# Reading a minibinder interface on a phage tail protein

An isoleucine on a helix of the target, touched by two binder helices at once, marked this site. The target was a TP901-1 family phage major tail protein from Alistipes indistinctus, possibly just one domain of it, and the binder had 93 residues. All structures and effects on binding were computational judgments, never measurements.

Target: MPTPVITSENKILGNNFRLYLIEESTNTPIPTENNVSLSISNESIDSTDKRVNWAQFIDGVKGWTASEEFHYTQVKEDPGFKLVQKLISGDTRTQVIIGKISEEGDIAFKGYVRISGIDISAASNELMTCSMSLTGDGELEIVEKTAAA

Starting binder: SEEMSRAIDEFSDLIKGQEKFIEALNLFFNMILALREQESEEALLRVWREYAREILELVPEEKKEEAERILRKVLRIEKRRLRARIERERRNQ

Folding the sequences together gives this model.
């Protein structure tokens, strides 16, 4: 069973790693996502084992951020534009899941975020790339994909 | 808020198809984010003025009046958010 990899900067990457918006118990993936990463600032955890004790790791988190990259087009009602609009227009924090949640036993990270930066650049005349910096707002929780009831 | 969502739609529609569309949209979104981080109305207005100057320079002359109207709507919205946040913080002390 593949476990998310924690780098020396506590940056978490993985194949099929996605950002999902949580709204009324529904997890909605970002339809035009290119890339997502999760960076965790953590108190020192004394572990001689390269495998991560996730409960201990999460207890030590001091802060976290995420990077979300997706494509954006000039069409009206573009899903990427609507995402940015939704996140910026919100009066409250937005709850997300970051990780892989497609198979039973998958482990992902859940928490609230605020947009702290945005950069839109042209990939072509009709296609733009949007990069969002997301700052964690509160605790980061580990969730495990369970079998459907 | 619905107000901010509408302001975003208005600005996007105003500059859609313009040569400086990407640059203007970038500044517009980042203006909103920067306003959100200010701790006083004085700082909020100062940041707004800096962004508004740059944004208006990118907007075609015939559209500047409407662009400024939208930018001032954003200012009003963010002023209200700041005032509400300050009031909540005072109650929690």
């Amino acid at each position: 069973m593949p476990t998310p990899v924690i780098t020396s900067e506590n940056k978490i990457l993985g194949n099929n790693f996605r950002l999902y918006l949580i709204e009324e118990s529904t997890n909605t993936p970002i339809p035009t996502e290119n890339n997502v990463s999760l960076s965790i600032s953590n108190e020192s955890i004394d572990s001689t084992d390269k495998r991560v004790n996730w409960a201990q790791f999460i207890d030590g988190v001091k802060g976290w951020t995420a990077s979300e990259e997706f494509h954006y087009t000039q069409v009206k009602e573009d899903p990427g534009f609507k995402l940015v609009q939704k996140l910026i227009s919100g009066d409250t924090r937005t709850q997300v899941i970051i990780g892989k949640i497609s198979e039973e036993g998958d482990i992902a990270f859940k928490g609230y975020v605020r947009i702290s930066g945005i950069d839109i650049s042209a990939a072509s005349n009709e296609l733009m790339t949007c990069s969002m910096s997301l700052t964690g707002d509160g605790e980061l929780e580990i969730v495990e994909k369970t079998a459907a009831a | 808020s619905e107000e901010m969502s509408r302001a975003i739609d208005e600005f996007s529609d105003l500059i859609k198809g313009q040569e400086k569309f990407i640059e203007a949209l970038n500044l517009f979104f980042n203006m909103i984010l920067a306003l959100r981080e200010q701790e006083s109305e004085e700082a909020l207005l100062r940041v707004w003025r800096e962004y508004a100057r740059e944004i208006l320079e990118l907007v075609p002359e015939e559209k500047k009046e409407e662009a400024e109207r939208i930018l001032r709507k954003v200012l009003r919205i963010e002023k209200r958010r700041l005032r509400a946040r300050i009031e909540r913080e005072r109650r929690n002390q």

In the starting model, binder helix 1 lay against target F81, Q85, I88 and S89. Helix 2 also reached that central isoleucine, I88, and followed the target strand through I118 and I120. Each mutant was made from the running best and compared with it, and substitutions always refer to the binder.

## 1. I8T+D9S+N26E+I32L

The predicted interface for I8T+D9S+N26E+I32L was far worse than that of the starting design. No reliable binding pose emerged. Binder I8 had packed against target F81, Q85 and I88, while D9 and N26 had hydrogen-bonded to target Q85 and the I120 backbone. Losing nonpolar bulk and disturbing both bonds may have been too much, although no single substitution could be blamed.

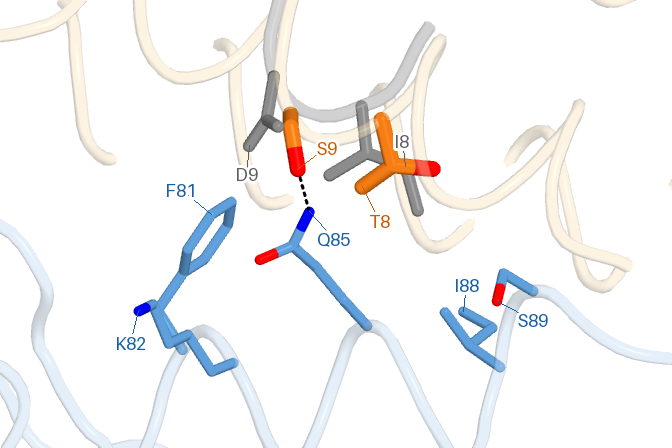
I8T and D9S near target F81, Q85 and I88, with old side chains gray, new ones orange and target residues blue. Here and below, any dashes link polar atoms that lie close in one sampled model; the discussion ignores those that don't recur across predictions.

## 2. S5E+I15T+I22V+L25Y

For S5E+I15T+I22V+L25Y, the computed verdict on binding was favorable. At position 25 in helix 2, leucine had touched only target I120. Tyrosine also reached target Y72, Q74 and M128 and hydrogen-bonded to Y72, plausibly because a ring with a hydroxyl suits this partly polar surface.

Binder T15 and the unchanged S12 gained hydrogen bonds to target Q74. Binder V22 settled against target S121 and A122, while E5 kept only a backbone bond to target Q85. The four substitutions shared the credit and were carried forward as the running best.

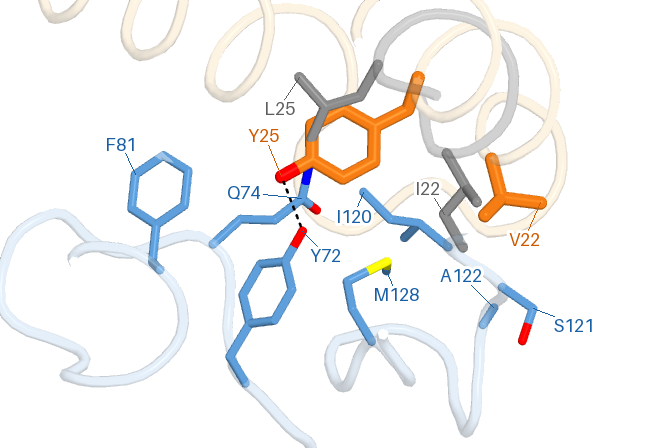
L25Y and I22V beside target Y72, Q74, I120, A122 and M128.

## 3. Y25H+F29M+I32K+R36T

Y25H+F29M+I32K+R36T was predicted to make the binder much less potent, and the model could not place it with confidence. Binder F29, I32 and R36 had all contacted target I88. Lysine brought charge to a nonpolar contact, and threonine was probably too short to replace arginine's bond to the target backbone.

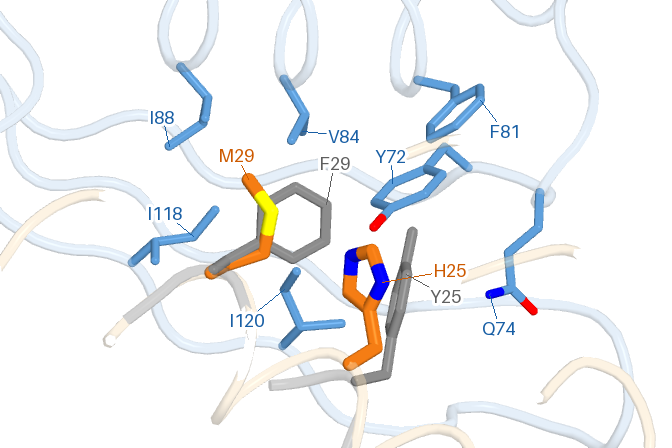
Y25H and F29M overlaid on the earlier pose, near target Y72, V84, I88 and I120.

## 4. S12A+K16R

S12A+K16R gave a poorer predicted interface than the running best. Binder A12 still packed against target F81 but had no hydroxyl to bond with Q74. In the binder loop, R16 gained a hydrogen bond to the target Q74 backbone, which lysine had only grazed. The new bond apparently did not make up for the lost one.

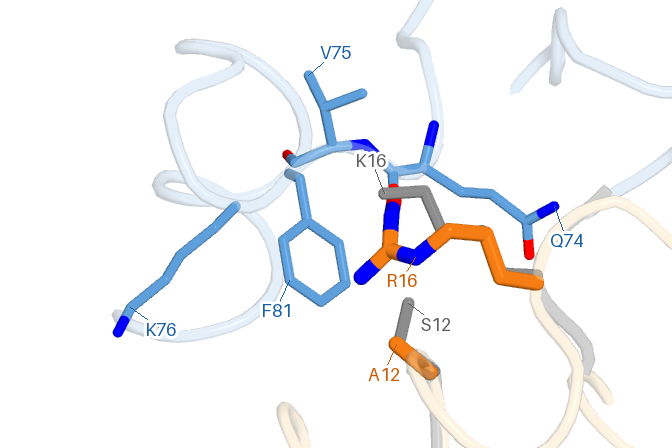
S12A and K16R near target Q74, V75 and F81.

## 5. S1I+E5L+G17A+N26V

The computed verdict on S1I+E5L+G17A+N26V was strongly unfavorable. No dependable pose was found. Valine could not reproduce the side-chain hydrogen bonding of binder N26, which had engaged the target I120 backbone. That was one possible cause, since binder positions 1 and 5, which had bonded to target S89 and Q85, changed too.

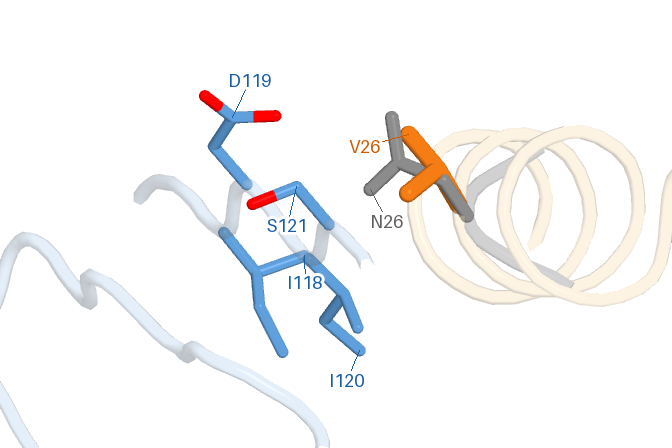
N26V superimposed on the earlier pose, beside target I118 through S121.

## 6. S12T+I32L

S12T+I32L lowered the binder's predicted potency. Binder T12 touched target Q74 and F81 but lost the hydrogen bond to Q74, so having a hydroxyl was not enough. Binder L32 still contacted target I88, yet F29 and N30 both lost hold of target I118. Even with a new bond from binder N26 to target D119, these conservative changes seemed to loosen the fit.

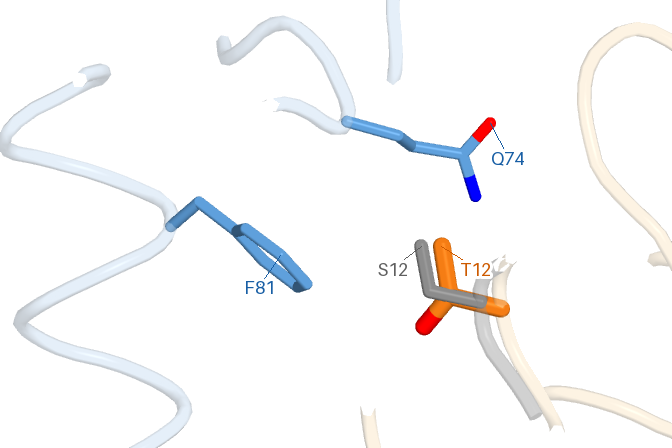
S12T next to target Q74 and F81.

## 7. N26W+F29D

The modelled interface of N26W+F29D fell far below the running best, with no convincing pose. Binder F29 had covered target V84, I88, I118 and I120, and burying aspartate among such nonpolar side chains is usually costly. Tryptophan also replaced the small amide that had bonded to the target I120 backbone.

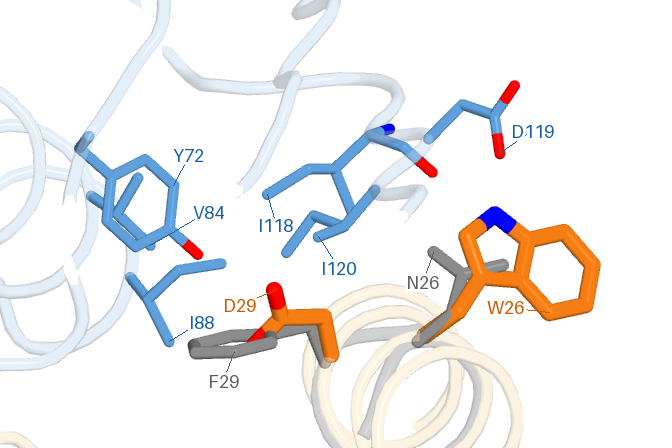
N26W and F29D laid onto the earlier pose, facing target V84, I88, I118 and I120.

## 8. S1D+E5I

For S1D+E5I, the binding prediction was unfavorable. Binder position 1 lost its backbone bond to target S89, and I5 packed against S89 instead of bonding to target Q85. Farther away, binder Y25 lost its bond to target Y72, although R36 gained one to the target G90 backbone. Because the lost bonds at the binder's tip involved backbone atoms, a shift in placement seemed a likely explanation.

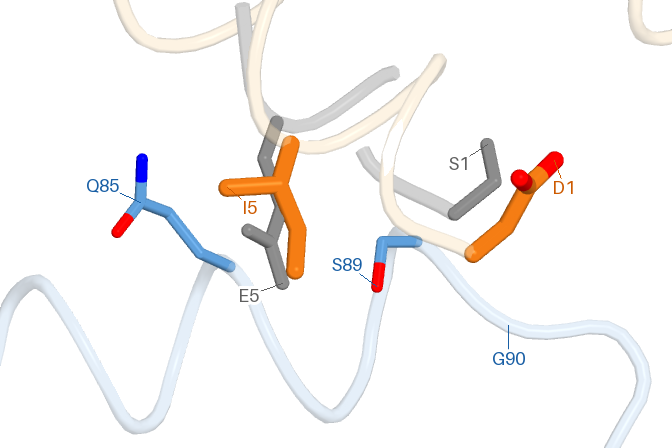
S1D and E5I near target Q85, S89 and G90.

## 9. I32W+R36Q

I32W+R36Q was expected to weaken binding greatly, and its placement was uncertain. Both original binder residues had met target I88, one by packing and the other through a bond to its backbone. Tryptophan may have crowded that spot, while glutamine gave up arginine's reach and charge.

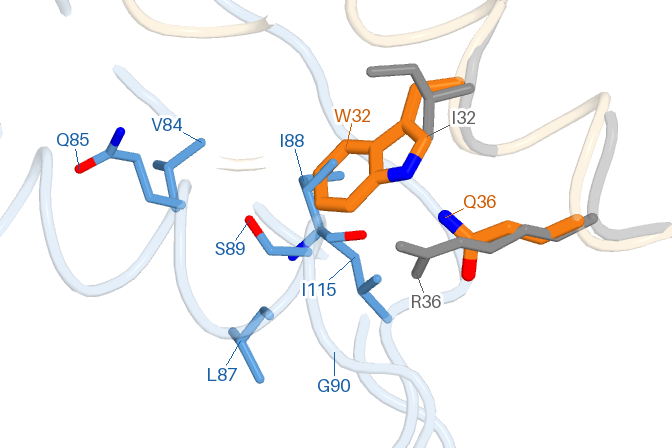
R36Q and I32W overlaid on the earlier pose, around target I88, S89 and G90.

## 10. S1R+I8L+G17Y+Y25I

The predicted interface for S1R+I8L+G17Y+Y25I was worse than that of the running best. Binder I25 only brushed target I120, giving up tyrosine's broad contact and hydrogen bond. Binder L8 kept target Q85 but lost F81 and I88, and S12 lost its contacts too. Binder R1 gained a backbone bond to target D91 and Y17 hardly reached the target, apparently too little to offset losses on both helices.

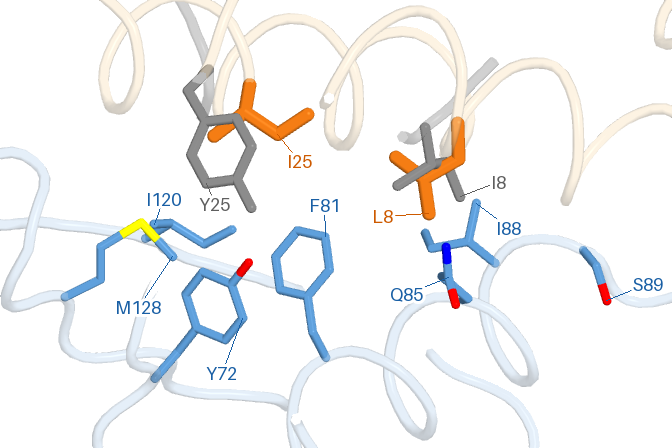
Y25I and I8L with target Y72, F81, Q85, I88 and I120.

## 11. K16R+E19P

K16R+E19P received a favorable computed verdict. Binder R16 bonded to the backbone of target Q74 and packed against that residue. Unlike in mutant 4, it did so with binder S12 still present. Position 19 traded contact with target A122 for N125, and proline, often comfortable at the start of a helix, may have steadied helix 2. Neither substitution was tested alone, and together they became the running best.

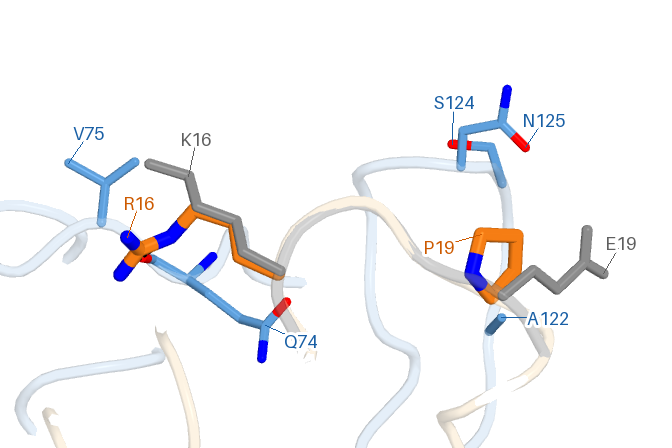
E19P and K16R near target Q74, A122 and N125.

## 12. D9E+S12A+V22I+L33I

D9E+S12A+V22I+L33I sharply reduced predicted potency. Binder A12 again lacked the bond to target Q74, and E9 touched target K76 without the salt bridge that D9 had made. Binder I33 stayed on the target strand but lost I88, while I22 kept target A122 and traded I120 and S121 for M128. Several modest losses may have added up.

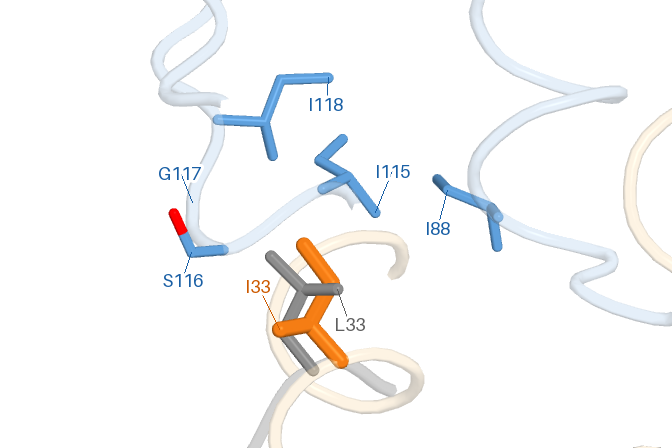
L33I beside target I88 and I115 through I118.

## 13. R16K+V22S+A24L+E89R

R16K+V22S+A24L+E89R gave a much poorer modelled interface. Returning to lysine removed the bond to the target Q74 backbone, and the small, polar S22 no longer reached target I120. Binder Y25 also lost its bond to target Y72, and a new salt bridge from binder D13 to target K76 did not rescue the mutant. Binder positions 24 and 89 made no steady target contact before or after, so contacts could not explain any effect they had.

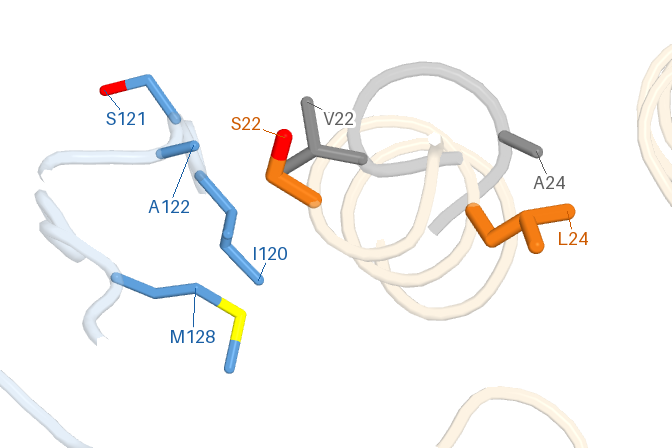
V22S and A24L, shown with target I120, S121, A122 and M128.

## 14. D9E+F29A

The prediction for D9E+F29A was strongly unfavorable. Binder A29 retained only target I118, losing V84, I88 and I120 and probably leaving a gap in the hydrophobic center. Binder E9 made no salt bridge to target K76, and Y25 lost its contacts with target Y72 and Q74.

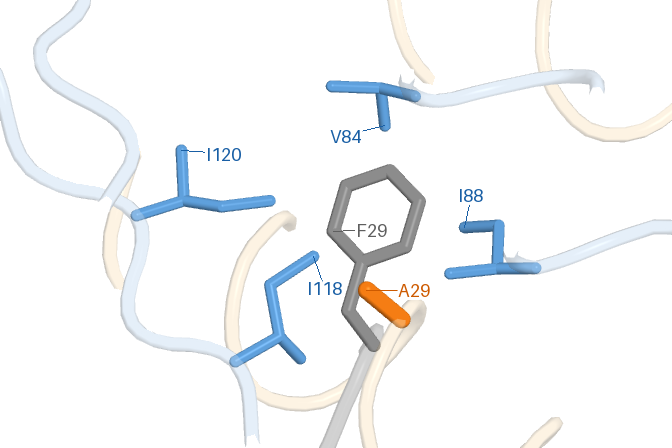
F29A facing target V84, I88, I118 and I120.

## 15. D9E+F29L

D9E+F29L was predicted to make the binder more potent. Binder L29 gave up target V84 but still spanned I88, I118 and I120. Binder E9 kept the salt bridge to target K76, though not the bond to Q85, and V22 gained target M128.

This mutant differed from the previous one only at position 29, so leucine was clearly preferred to alanine, presumably because it filled the space. Its merit relative to phenylalanine could not be separated from D9E. Both substitutions entered the running best.

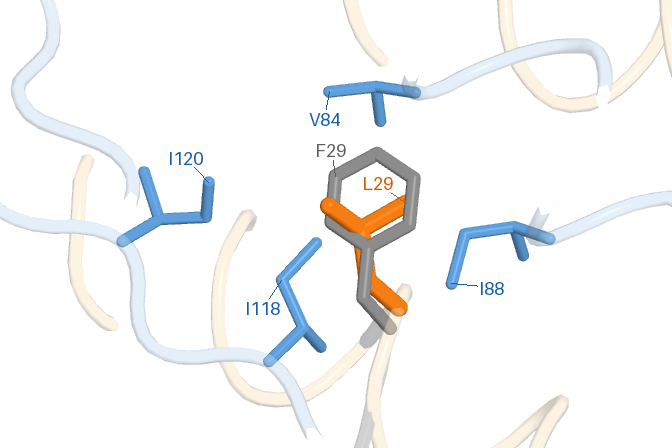
F29L against target V84, I88, I118 and I120.

## 16. E9K+R16Y+Y25F+L33W

The computed interface for E9K+R16Y+Y25F+L33W was far inferior to the running best, and no trustworthy pose remained. Binder K9 put a positive charge where glutamate had paired with target K76. Binder F25 lacked the hydroxyl for bonding to target Y72, Y16 replaced the arginine that held target Q74, and W33 added bulk near target I88 and G117. Any of these could have contributed.

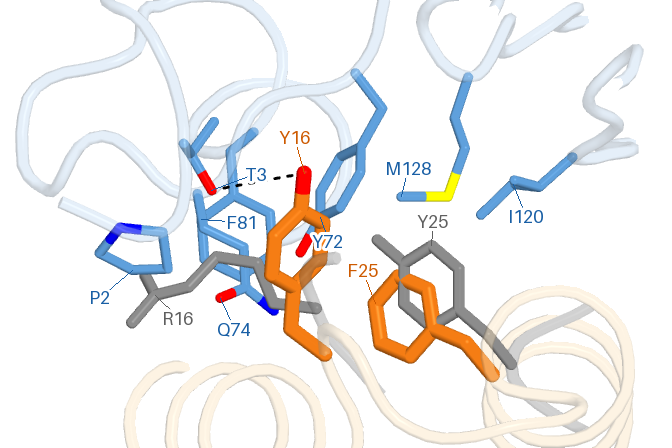
Y25F and R16Y near target Y72, Q74 and I120.

## 17. S1D+V22I

For S1D+V22I, the computed verdict was heavily unfavorable, and the pose was unresolved. Binder S1 had only grazed the target, whereas V22 had fitted against target I120, S121, A122 and M128. Isoleucine may have crowded this patch, but the starting design had accommodated it, so the contacts did not explain so large a drop.

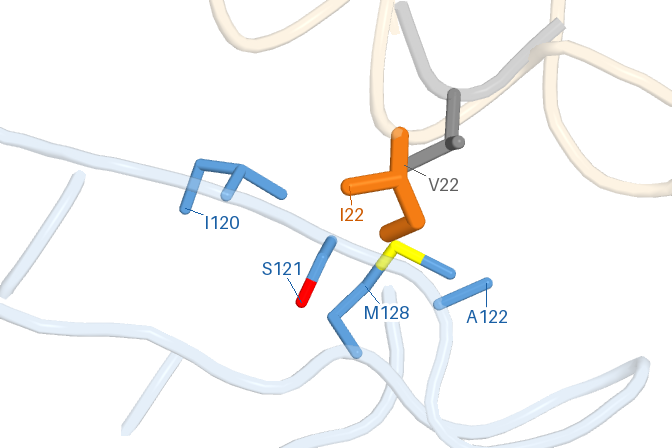
V22I superimposed on the earlier pose, beside target I120, S121, A122 and M128.

## What the predictions favored

The best design overall was mutant 15, carrying S5E+D9E+I15T+K16R+E19P+I22V+L25Y+F29L. Its interface was modelled with confidence, and it was predicted to bind far better than the starting design.

Final binder: SEEMERAIEEFSDLTRGQPKFVEAYNLFLNMILALREQESEEALLRVWREYAREILELVPEEKKEEAERILRKVLRIEKRRLRARIERERRNQ

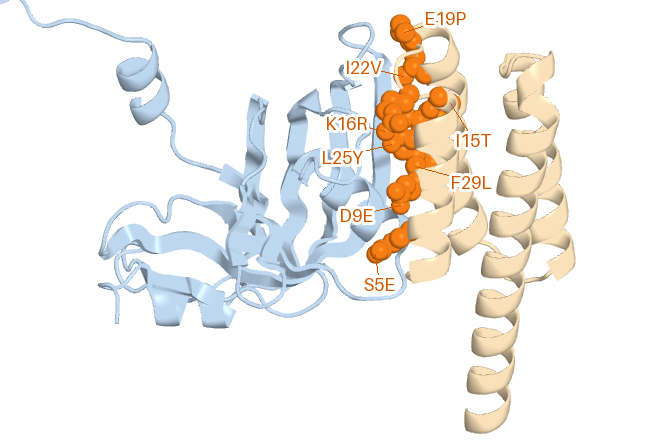
The final complex, with the target pale blue, the binder pale orange and side chains that differ from the start as orange spheres.

At the center, the predictions favored medium-sized hydrophobic side chains. Binder I8, L29, I32 and L33 surrounded target I88, with L29 also reaching I118 and I120, and V22 covered the adjoining strand surface. Binder N26, N30 and R36 bordered this core with hydrogen bonds to the target backbone.

Toward the target loop, the predictions favored well-placed polar groups. Binder Y25 bonded to target Y72, and binder S12, T15 and R16 converged on target Q74. An acid at binder position 9 complemented target K76.

The features to avoid, mostly inferred from combined substitutions, were alanine at binder position 29, charge at 29 or 32, and tryptophan at 26, 32 or 33. Every mutant that replaced binder S12, Y25, N26 or R36 was also predicted to bind less well.